Client: What is the target, and where does the binder sit on it? These are the two chains I have.
Target sequence: MTGGPVSRPAGSPLRLAPHVTYTSLPHGGGVLVNGVTLEVAECGEYHSRIIDRLLVRGMPDPQDIPAARAVCEELIHGGWLTVSLPDL
Starting binder sequence: MRRRRRDGMMFRFNMRPFLIRLFDYANYYEGDDGVLRAIEAIVRDYSKEEMEELLVILRVLLEEADNAPPEERPEIRRQLEEAIEALEKYIEAL

Here is the predicted structure of the unmutated complex.
């Protein structure tokens, strides 16, 4: 019986949308910037930790899934994240 | 009446209306201090922490200025450079 999950992420990987950058803020948290639209989303430490892990892994951390799903949906809906091509 | 608070959630805004407002204010003032006076008016109620965060955001936008439409790039770069300099001066004077 598997004591841990399979190593590969469920579903397609996520990444920053085109022209979107993510930068840490000096007093905690981070900021997402779209260089085309000039939109800015300032994120508290909670959102920033989820984003940091997601950008490293391409997927939400499995242990964070209940909390991270809402953050990812918000970021996708807002145009900050997009789905990569699936792994084959 | 106060700036929107951060409460652990995402806070969104657009920098284009900010730049338009900043330079509309600056046009009301004569001399080379117009942008500095405009910055002072806009950030009057900011904490120093919020000012430093704004400064980071402006610098990131300047790095991304090549993504702006080609006919707007020189003006957007100039506006961002002037806003950054004015905000740096204001923070230093606190």
């Amino acid at each position: 019986m598997t004591g841990g999950p399979v190593s590969r992420p469920a579903g397609s990987p996520l990444r920053l949308a085109p022209h979107v950058t993510y930068t840490s803020l000096p007093h905690g948290g981070g900021v997402l910037v779209n260089g085309v639209t000039l939109e800015v989303a300032e994120c508290g430490e909670y959102h920033s930790r989820i984003i940091d892990r997601l950008l490293v892994r391409g997927m939400p951390d499995p242990q964070d899934i209940p909390a991270a799903r809402a953050v990812c949906e918000e970021l996708i809906h807002g145009g900050w994240l997009t789905v990569s091509l699936p792994d084959l | 009446m106060r700036r929107r608070r951060r409460d652990g959630m995402m806070f969104r805004f657009n920098m284009r209306p900010f730049l338009i407002r900043l330079f509309d204010y600056a046009n009301y003032y004569e001399g080379d201090d117009g942008v500095l006076r405009a910055i002072e008016a806009i950030v009057r109620d900011y904490s120093k922490e919020e000012m430093e965060e704004l400064l980071v955001i402006l610098r990131v936008l300047l790095e991304e200025a090549d993504n702006a439409p080609p006919e707007e790039r020189p003006e957007i770069r100039r506006q961002l450079e002037e806003a950054i300099e004015a905000l740096e001066k204001y923070i230093e004077a606190l």

Consultant: The target is actinodefensin-associated protein B, from Actinomycetes, possibly just one domain of it. The site is mostly strands, with greasy residues (Val31, Val33, Leu38, Val40) beside acids (Glu39, Glu42), plus His27 and Gly35 in loops and Glu74 and Leu75 in a helix. The binder is a 94-residue minibinder. Its first strand pairs with the target's Val40 and Glu42 through the backbones of Phe13 and Phe11, while its third helix lays Val56, Ile57, Val60 and Leu61 over the greasy patch. Every structure and outcome here is a computer's estimate; nothing was measured at the bench.

Client: Start with that third helix. Does V60P with L61Y improve binding to the target?

Consultant: No, predicted binding gets far worse, so the starting design remains the best so far. Val60 packs on the target's Thr23 and Val33, and Leu61 on Val33 and Leu38. With both mutations the model finds no placement it trusts, so no new contacts can be read. Proline suits the middle of a helix poorly, which may be part of the reason.

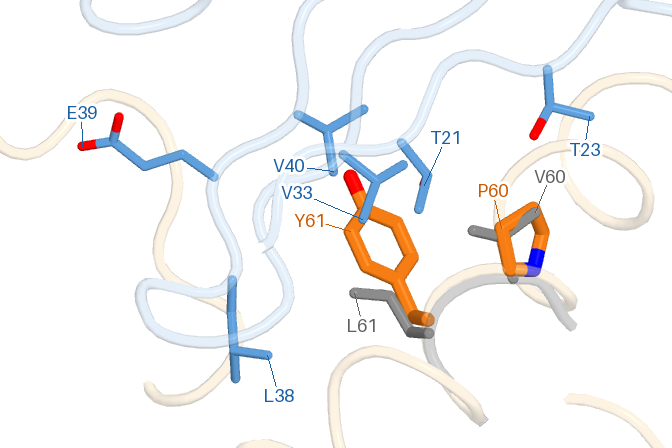
V60P and L61Y, old side chains in gray and new in orange, laid onto the earlier design's pose near the target's Val33, Leu38 and Val40 in blue. These views use one predicted model apiece and draw its polar contacts as dashes; the text follows the consensus of the predictions, so the two can differ.

Client: Now the first strand. Weaker or stronger: the binder with F11L and F13M?

Consultant: Weaker, by prediction, and the starting design is kept. Both backbones still pair with the target, at Glu42 and Val40. What goes is the packing of Phe13's side chain on Val40; the binder's Met15 picks up some contact there instead. Losing the broad aromatic ring may be the cost, though two mutations came together.

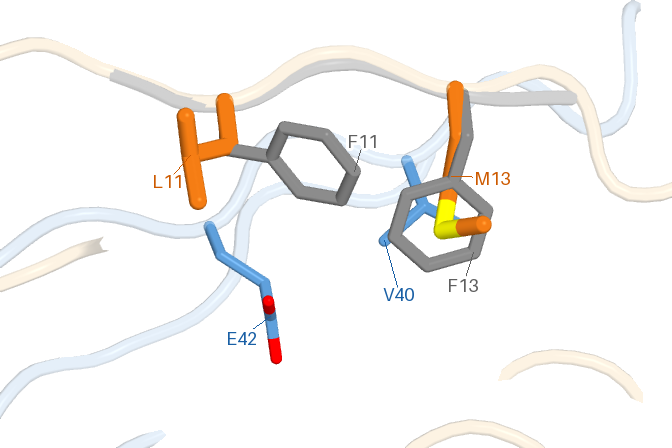
F11L and F13M beside the target's Val40 and Glu42.

Client: Back on the helix, does E52Y with L61W leave binding unchanged?

Consultant: No, predicted binding goes down, and by a lot; the starting design stands. Glu52 hydrogen-bonds to the target's His27, and Leu61 packs on Val33 and Leu38. The variant has no reliable predicted pose, so the fate of those contacts is unknown. Tryptophan is much bulkier than leucine, and the patch may not have room for it.

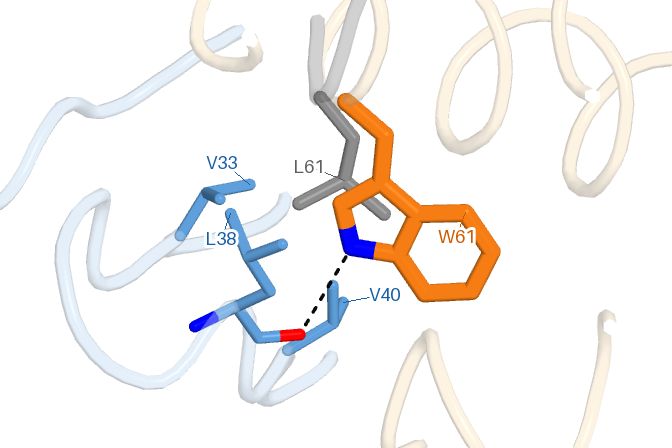
L61W near the target's Val33, Leu38 and Val40.

Client: Is the variant with R12P, E49A and V60T worth pursuing for binding?

Consultant: No, it is predicted to bind worse, and it isn't carried forward. Arg12, on the first strand, makes a salt bridge with the target's Glu39 and packs on Ala41 and Trp80; Pro12 only grazes Val40 and Ala41. Ala49 still touches His27, and Thr60 still packs on Thr23 and Val33. The backbone bonds from Gly8 to His47 and from Phe11 to Glu42 also vanish. Proline carries no charge to offer Glu39, a likely part of the loss.

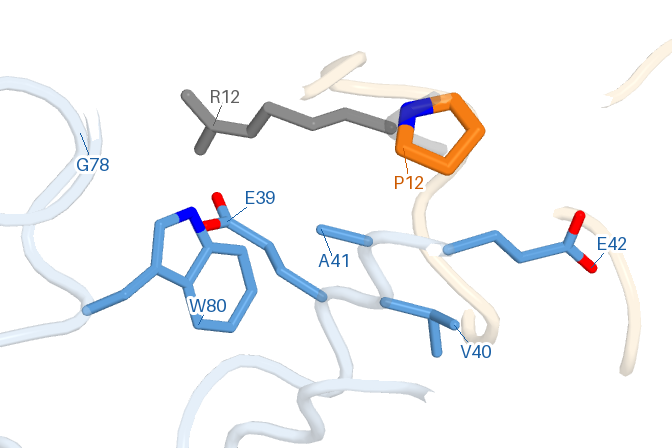
R12P among the target's Glu39, Ala41 and Trp80.

Client: Does the trio F13L, M15Y and E49H improve binding?

Consultant: No, the prediction is worse, so the starting design is still the reference. Leu13 keeps its backbone pairing with the target's Val40 but loses the side-chain packing there. Tyr15 keeps its backbone bond to Leu38 and adds packing on Val40, while His49 touches His27 much as Glu49 does. Tyrosine's new contact apparently doesn't make up for the loss.

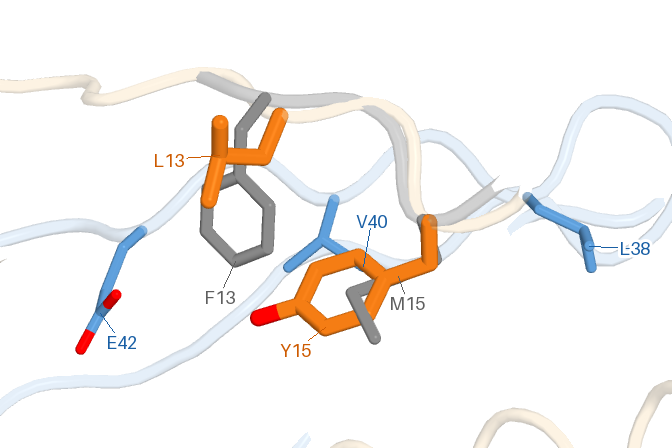
F13L and M15Y facing the target's Leu38, Val40 and Glu42.

Client: Weaker or stronger: the binder with N14V and N67T?

Consultant: Far weaker, by prediction, and the best design so far doesn't change. Asn14's side chain hydrogen-bonds to the backbone of the target's Thr37 and packs on Glu39; Asn67, near the end of the third helix, packs on Gly35. The variant's pose can't be trusted. Valine's greasy side chain cannot make Asn14's hydrogen bond, a plausible contributor.

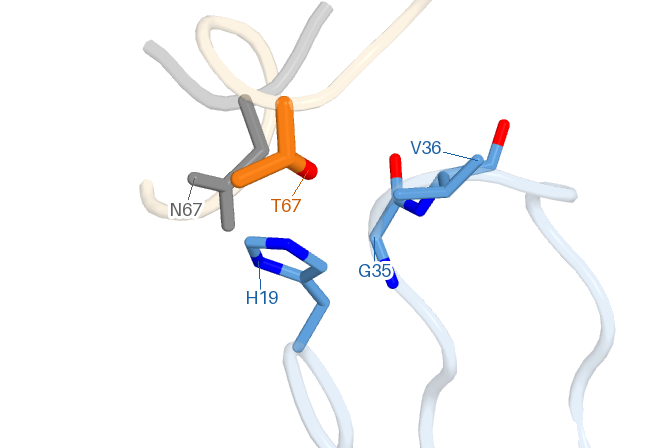
N67T near the target's His19, Gly35 and Val36.

Client: Does R12K with N14Q leave binding unchanged?

Consultant: No, predicted binding goes down, and the starting design holds its place. Lys12 keeps the positive charge but makes only faint contact with the target's Glu39, Val40 and Ala41, and Gln14 has no lasting contact at all. New packing by Met15, Leu61 and Glu64 doesn't rescue it. So charge alone seems not to replace arginine here.

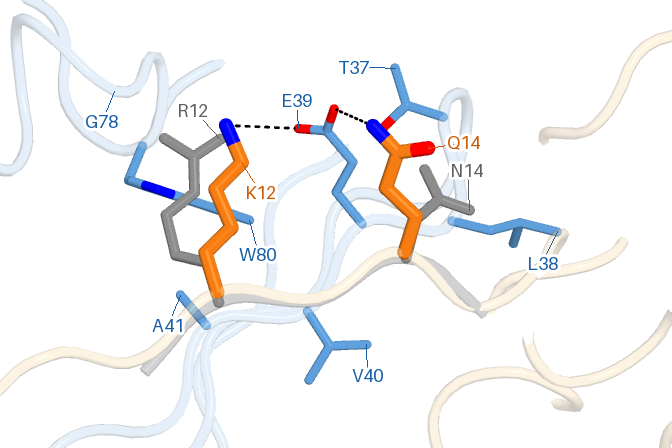
R12K and N14Q around the target's Thr37, Glu39 and Trp80.

Client: Is the variant with G8A, F13M and E52I worth pursuing?

Consultant: No, it is predicted to bind worse and is dropped. Gly8's backbone bond to the target's His47 fades to a light touch. Met13 again keeps the backbone pairing with Val40 without the packing. Ile52 merely brushes Pro26 and His27, and being greasy it cannot hydrogen-bond to His27 as Glu52 does, which may hurt.

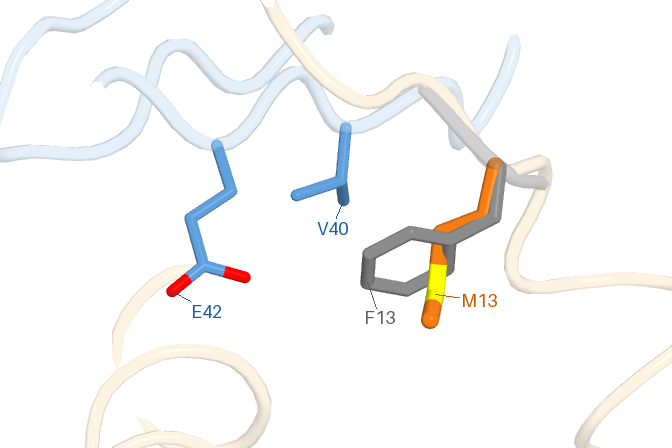
F13M beside the target's Val40 and Glu42.

Client: Does M10R, with M15I and R16Y, improve binding?

Consultant: No, predicted binding is far worse, and the starting design is retained. Met10 packs on the target's Ala41, Cys43, Glu74 and Leu75; Met15's backbone bonds to Leu38, and Arg16 packs on that same leucine. No dependable pose comes back, so the contacts cannot say which of the three mutations matters.

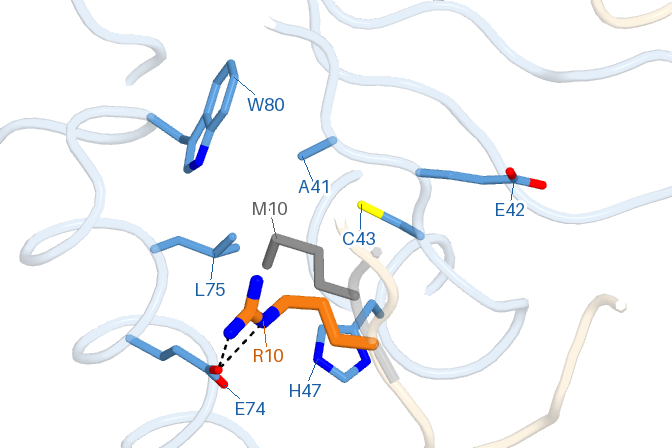
M10R among the target's Cys43, His47, Glu74 and Leu75.

Client: Weaker or stronger: the binder with F11D and E53H?

Consultant: Stronger, by prediction, so this becomes the best design so far. Glu53, on the third helix, packs on the target's Leu25 but sits near Glu42, a like charge. His53 keeps the packing and hydrogen-bonds to Glu42. Asp11 keeps the strand pairing, though it brings its own negative charge close to Glu42. Met9's backbone also gains a bond to His47. Removing the acid at 53 probably helps, but the pair was never split.

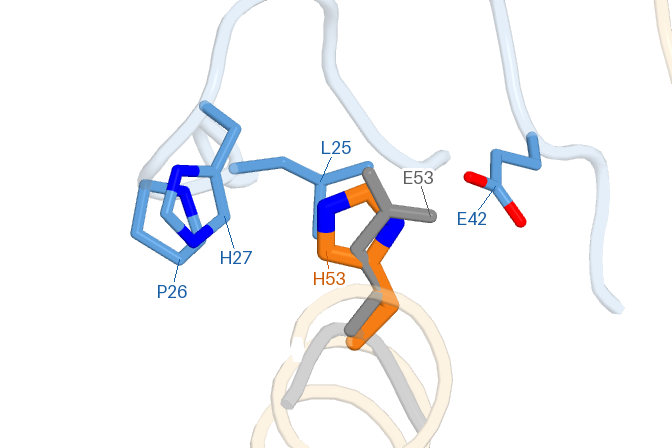
E53H near the target's Leu25, His27 and Glu42.

Client: With those two in place, does adding G8I, V60I and N67K leave binding unchanged?

Consultant: No, predicted binding drops sharply, and the design with Asp11 and His53 stays in front. In it, Gly8 and Asn67 have only light contacts, with the target's His47 and Glu74 and with His19, Gly35 and Val36 respectively, while Val60 packs on Thr23 and Val33. The model can't place the variant confidently, and the contacts don't explain why.

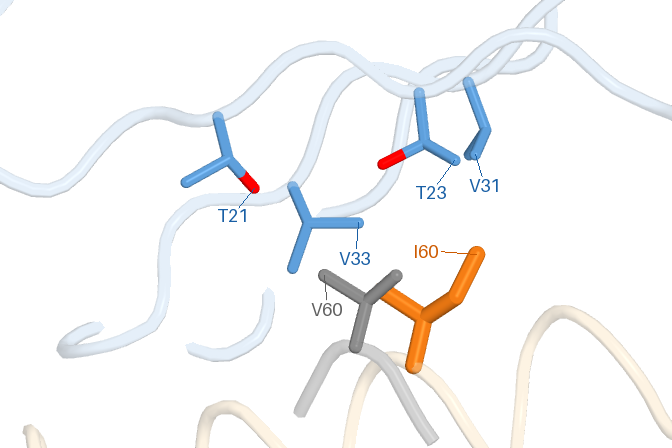
V60I near the target's Thr21, Thr23 and Val33.

Client: Is the variant with R3H, V60Q and L61N worth pursuing for binding?

Consultant: No, it is predicted to bind far worse, and nothing is carried forward. Arg3 makes a salt bridge with the target's Glu42, and Val60 and Leu61 cover Thr23, Val33 and Leu38. The variant yields no trustworthy pose. Glutamine and asparagine are polar, a poor match for that greasy patch, which may account for some of the loss.

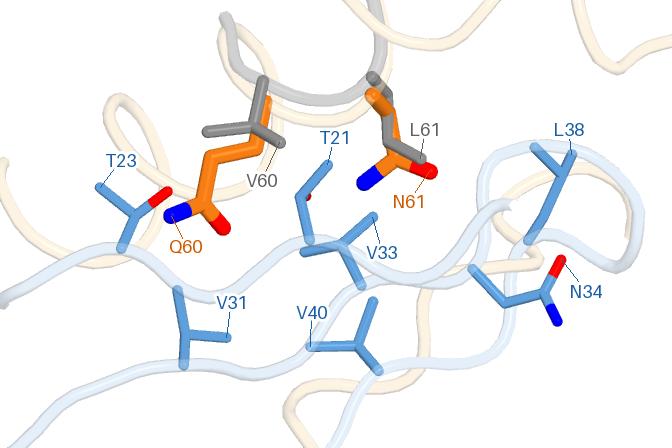
V60Q and L61N laid onto the earlier design's pose, near the target's Val33, Leu38 and Val40.

Client: Does combining F13L, R16D and E52A improve binding?

Consultant: No, the prediction is far worse, so the best design so far is unchanged. Phe13 packs on the target's Val40, Arg16 on Leu38, and Glu52 hydrogen-bonds to His27. The new pose is too uncertain to read. Alanine's side chain can't hydrogen-bond to His27, one likely loss among three mutations.

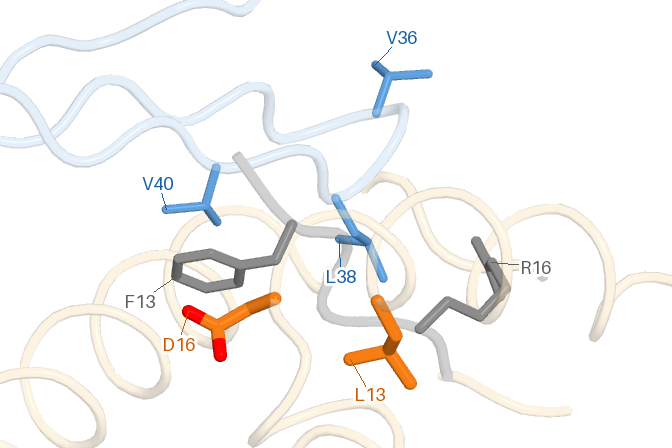
F13L and R16D laid onto the earlier design's pose, by the target's Leu38 and Val40.

Client: Weaker or stronger: the binder with R12I, N14K and I57M?

Consultant: Much weaker, by prediction, and it is set aside. Ile12 packs on the target's Glu39 and Ala41, but Lys14 loses Asn14's hydrogen bonds to Glu39 and to the backbone of Thr37. Met57 keeps Val40 and gives up Val31. The whole binder shifts, and contacts from Met9, Arg16 and Leu61 go too. With so much moving, no single cause stands out.

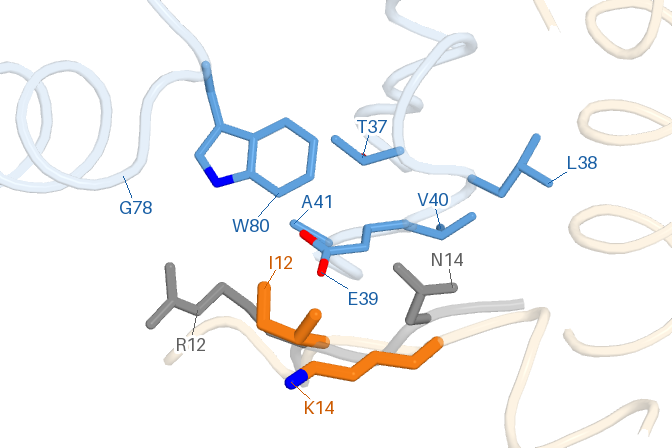
R12I and N14K around the target's Thr37, Glu39 and Ala41.

Client: Does the aromatic set E49F, E52Y and L61F leave binding unchanged?

Consultant: No, predicted binding falls a long way, and the best design so far stays put. Glu49 packs on the target's His27, Glu52 hydrogen-bonds to it, and Leu61 packs on Val33 and Leu38. The model offers no pose worth reading. Phenylalanine is bulkier than leucine, so crowding at 61 is a fair guess.

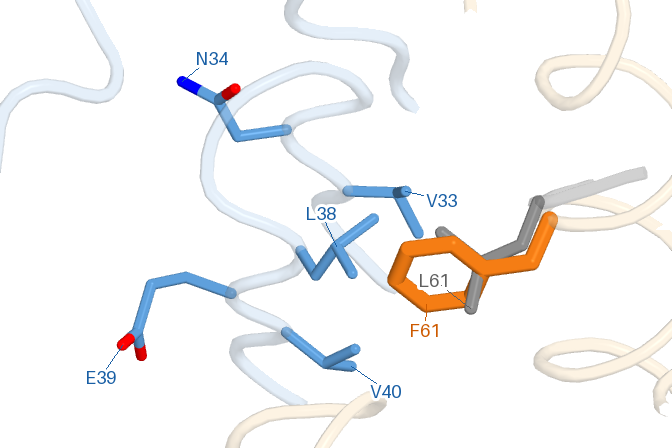
L61F near the target's Val33, Leu38 and Val40.

Client: Is the variant with M10K, R16F and E49Y worth pursuing?

Consultant: No, it is predicted to bind far worse, and it goes no further. Lys10 gains a salt bridge and backbone pairing with the target's Glu42, but loses Met10's packing on Cys43. Phe16 and Tyr49 still touch Leu38 and His27. Meanwhile Met9's bond to His47 and Asp11's pairing with Glu42 disappear. The new charge contact evidently doesn't offset the rest.

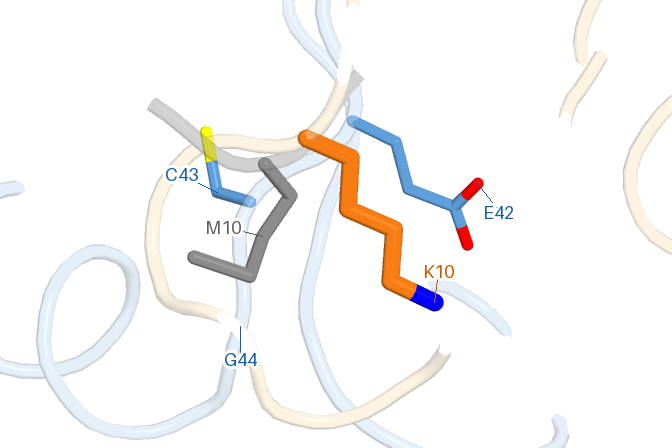
M10K near the target's Glu42, Cys43 and Gly44.

Client: Does N27G, with E64R and N67L, improve binding?

Consultant: Yes, predicted binding is better, and this is the new best design so far. Leu67 packs on the target's His19 and Gly35, where Asn67 made only light contact. Arg64 touches Thr21 less than Glu64 did, and residue 27 has no steady contact before or after. Elsewhere, Arg5 packs on Glu42 and its side chain bonds to Cys43's backbone, while Met9's bond to His47 is lost. Leucine's greasy bulk may help at 67, but the three mutations weren't separated.

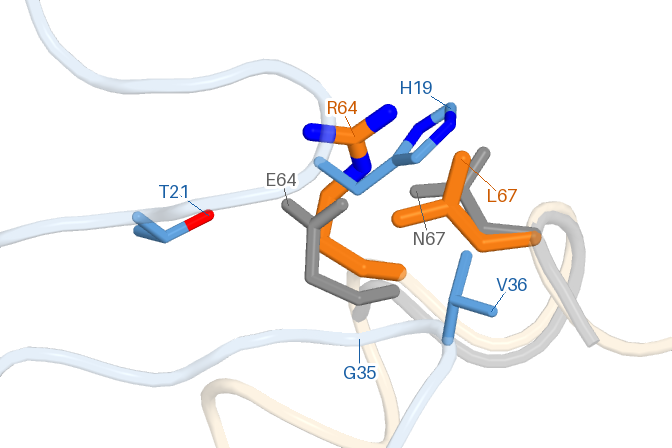
E64R and N67L near the target's His19, Thr21 and Gly35.

Client: Weaker or stronger: that design with H53F and I57Y added?

Consultant: Far weaker, by prediction, so the design before it is kept. His53 packs on the target's Leu25 and Pro26 and hydrogen-bonds to Glu42; Ile57 packs on Val31 and Val40. The variant has no confident placement. Phenylalanine can't make a side-chain hydrogen bond to Glu42, which may be part of the drop.

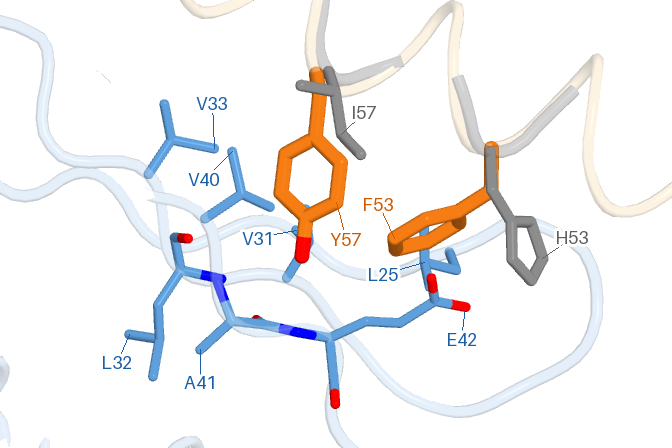
H53F and I57Y laid onto the earlier design's pose, near the target's Leu25, Val31, Val40 and Glu42.

Client: So which design comes out on top?

Consultant: The one carrying F11D, E53H, N27G, E64R and N67L, predicted to bind far better than the starting design.
Final binder sequence: MRRRRRDGMMDRFNMRPFLIRLFDYAGYYEGDDGVLRAIEAIVRDYSKEEMEHLLVILRVLLERADLAPPEERPEIRRQLEEAIEALEKYIEAL

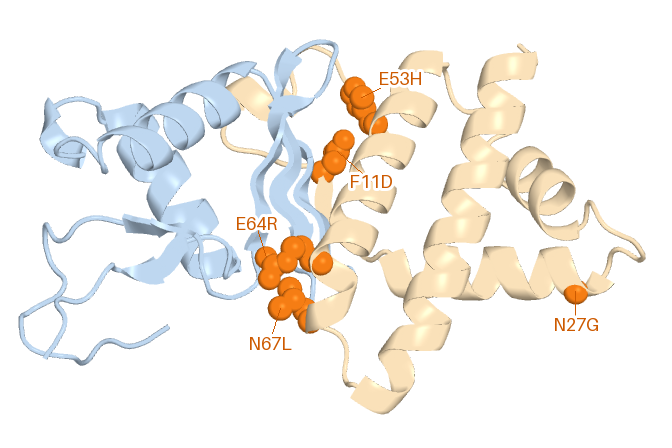
The whole final complex, target in pale blue and binder in pale orange, with the side chains that differ from the start as orange spheres.

Client: What does this target want from a binder?

Consultant: The predictions favor a greasy core on the third helix: Val56, Ile57, Val60 and Leu61 over the target's Leu25, Val31, Val33, Leu38 and Val40. At 61, tyrosine, tryptophan, phenylalanine and asparagine all appear in much weaker variants, so keep a mid-sized greasy residue. At 60, valine is the safest choice.

On the first strand, keep Phe13 for Val40, since leucine and methionine lose that packing wherever the pose can be read. Keep Asn14 for its hydrogen bond to Thr37's backbone, and Arg12, which no replacement tried improves on. Met10 suits its pocket of contacts better than lysine or arginine seems to.

Around the edges, polar groups matter: Glu52 for His27, and His53 for Glu42. Leucine at 67 looks favorable against His19 and Gly35.

Avoid proline at 12 or 60, and bulky rings or polar side chains in the greasy core. Don't count on one new salt bridge to pay for lost packing. Every variant changed at least two residues, though, so these are leanings about positions, not proof about single mutations. Whether any of these designs really binds is unknown.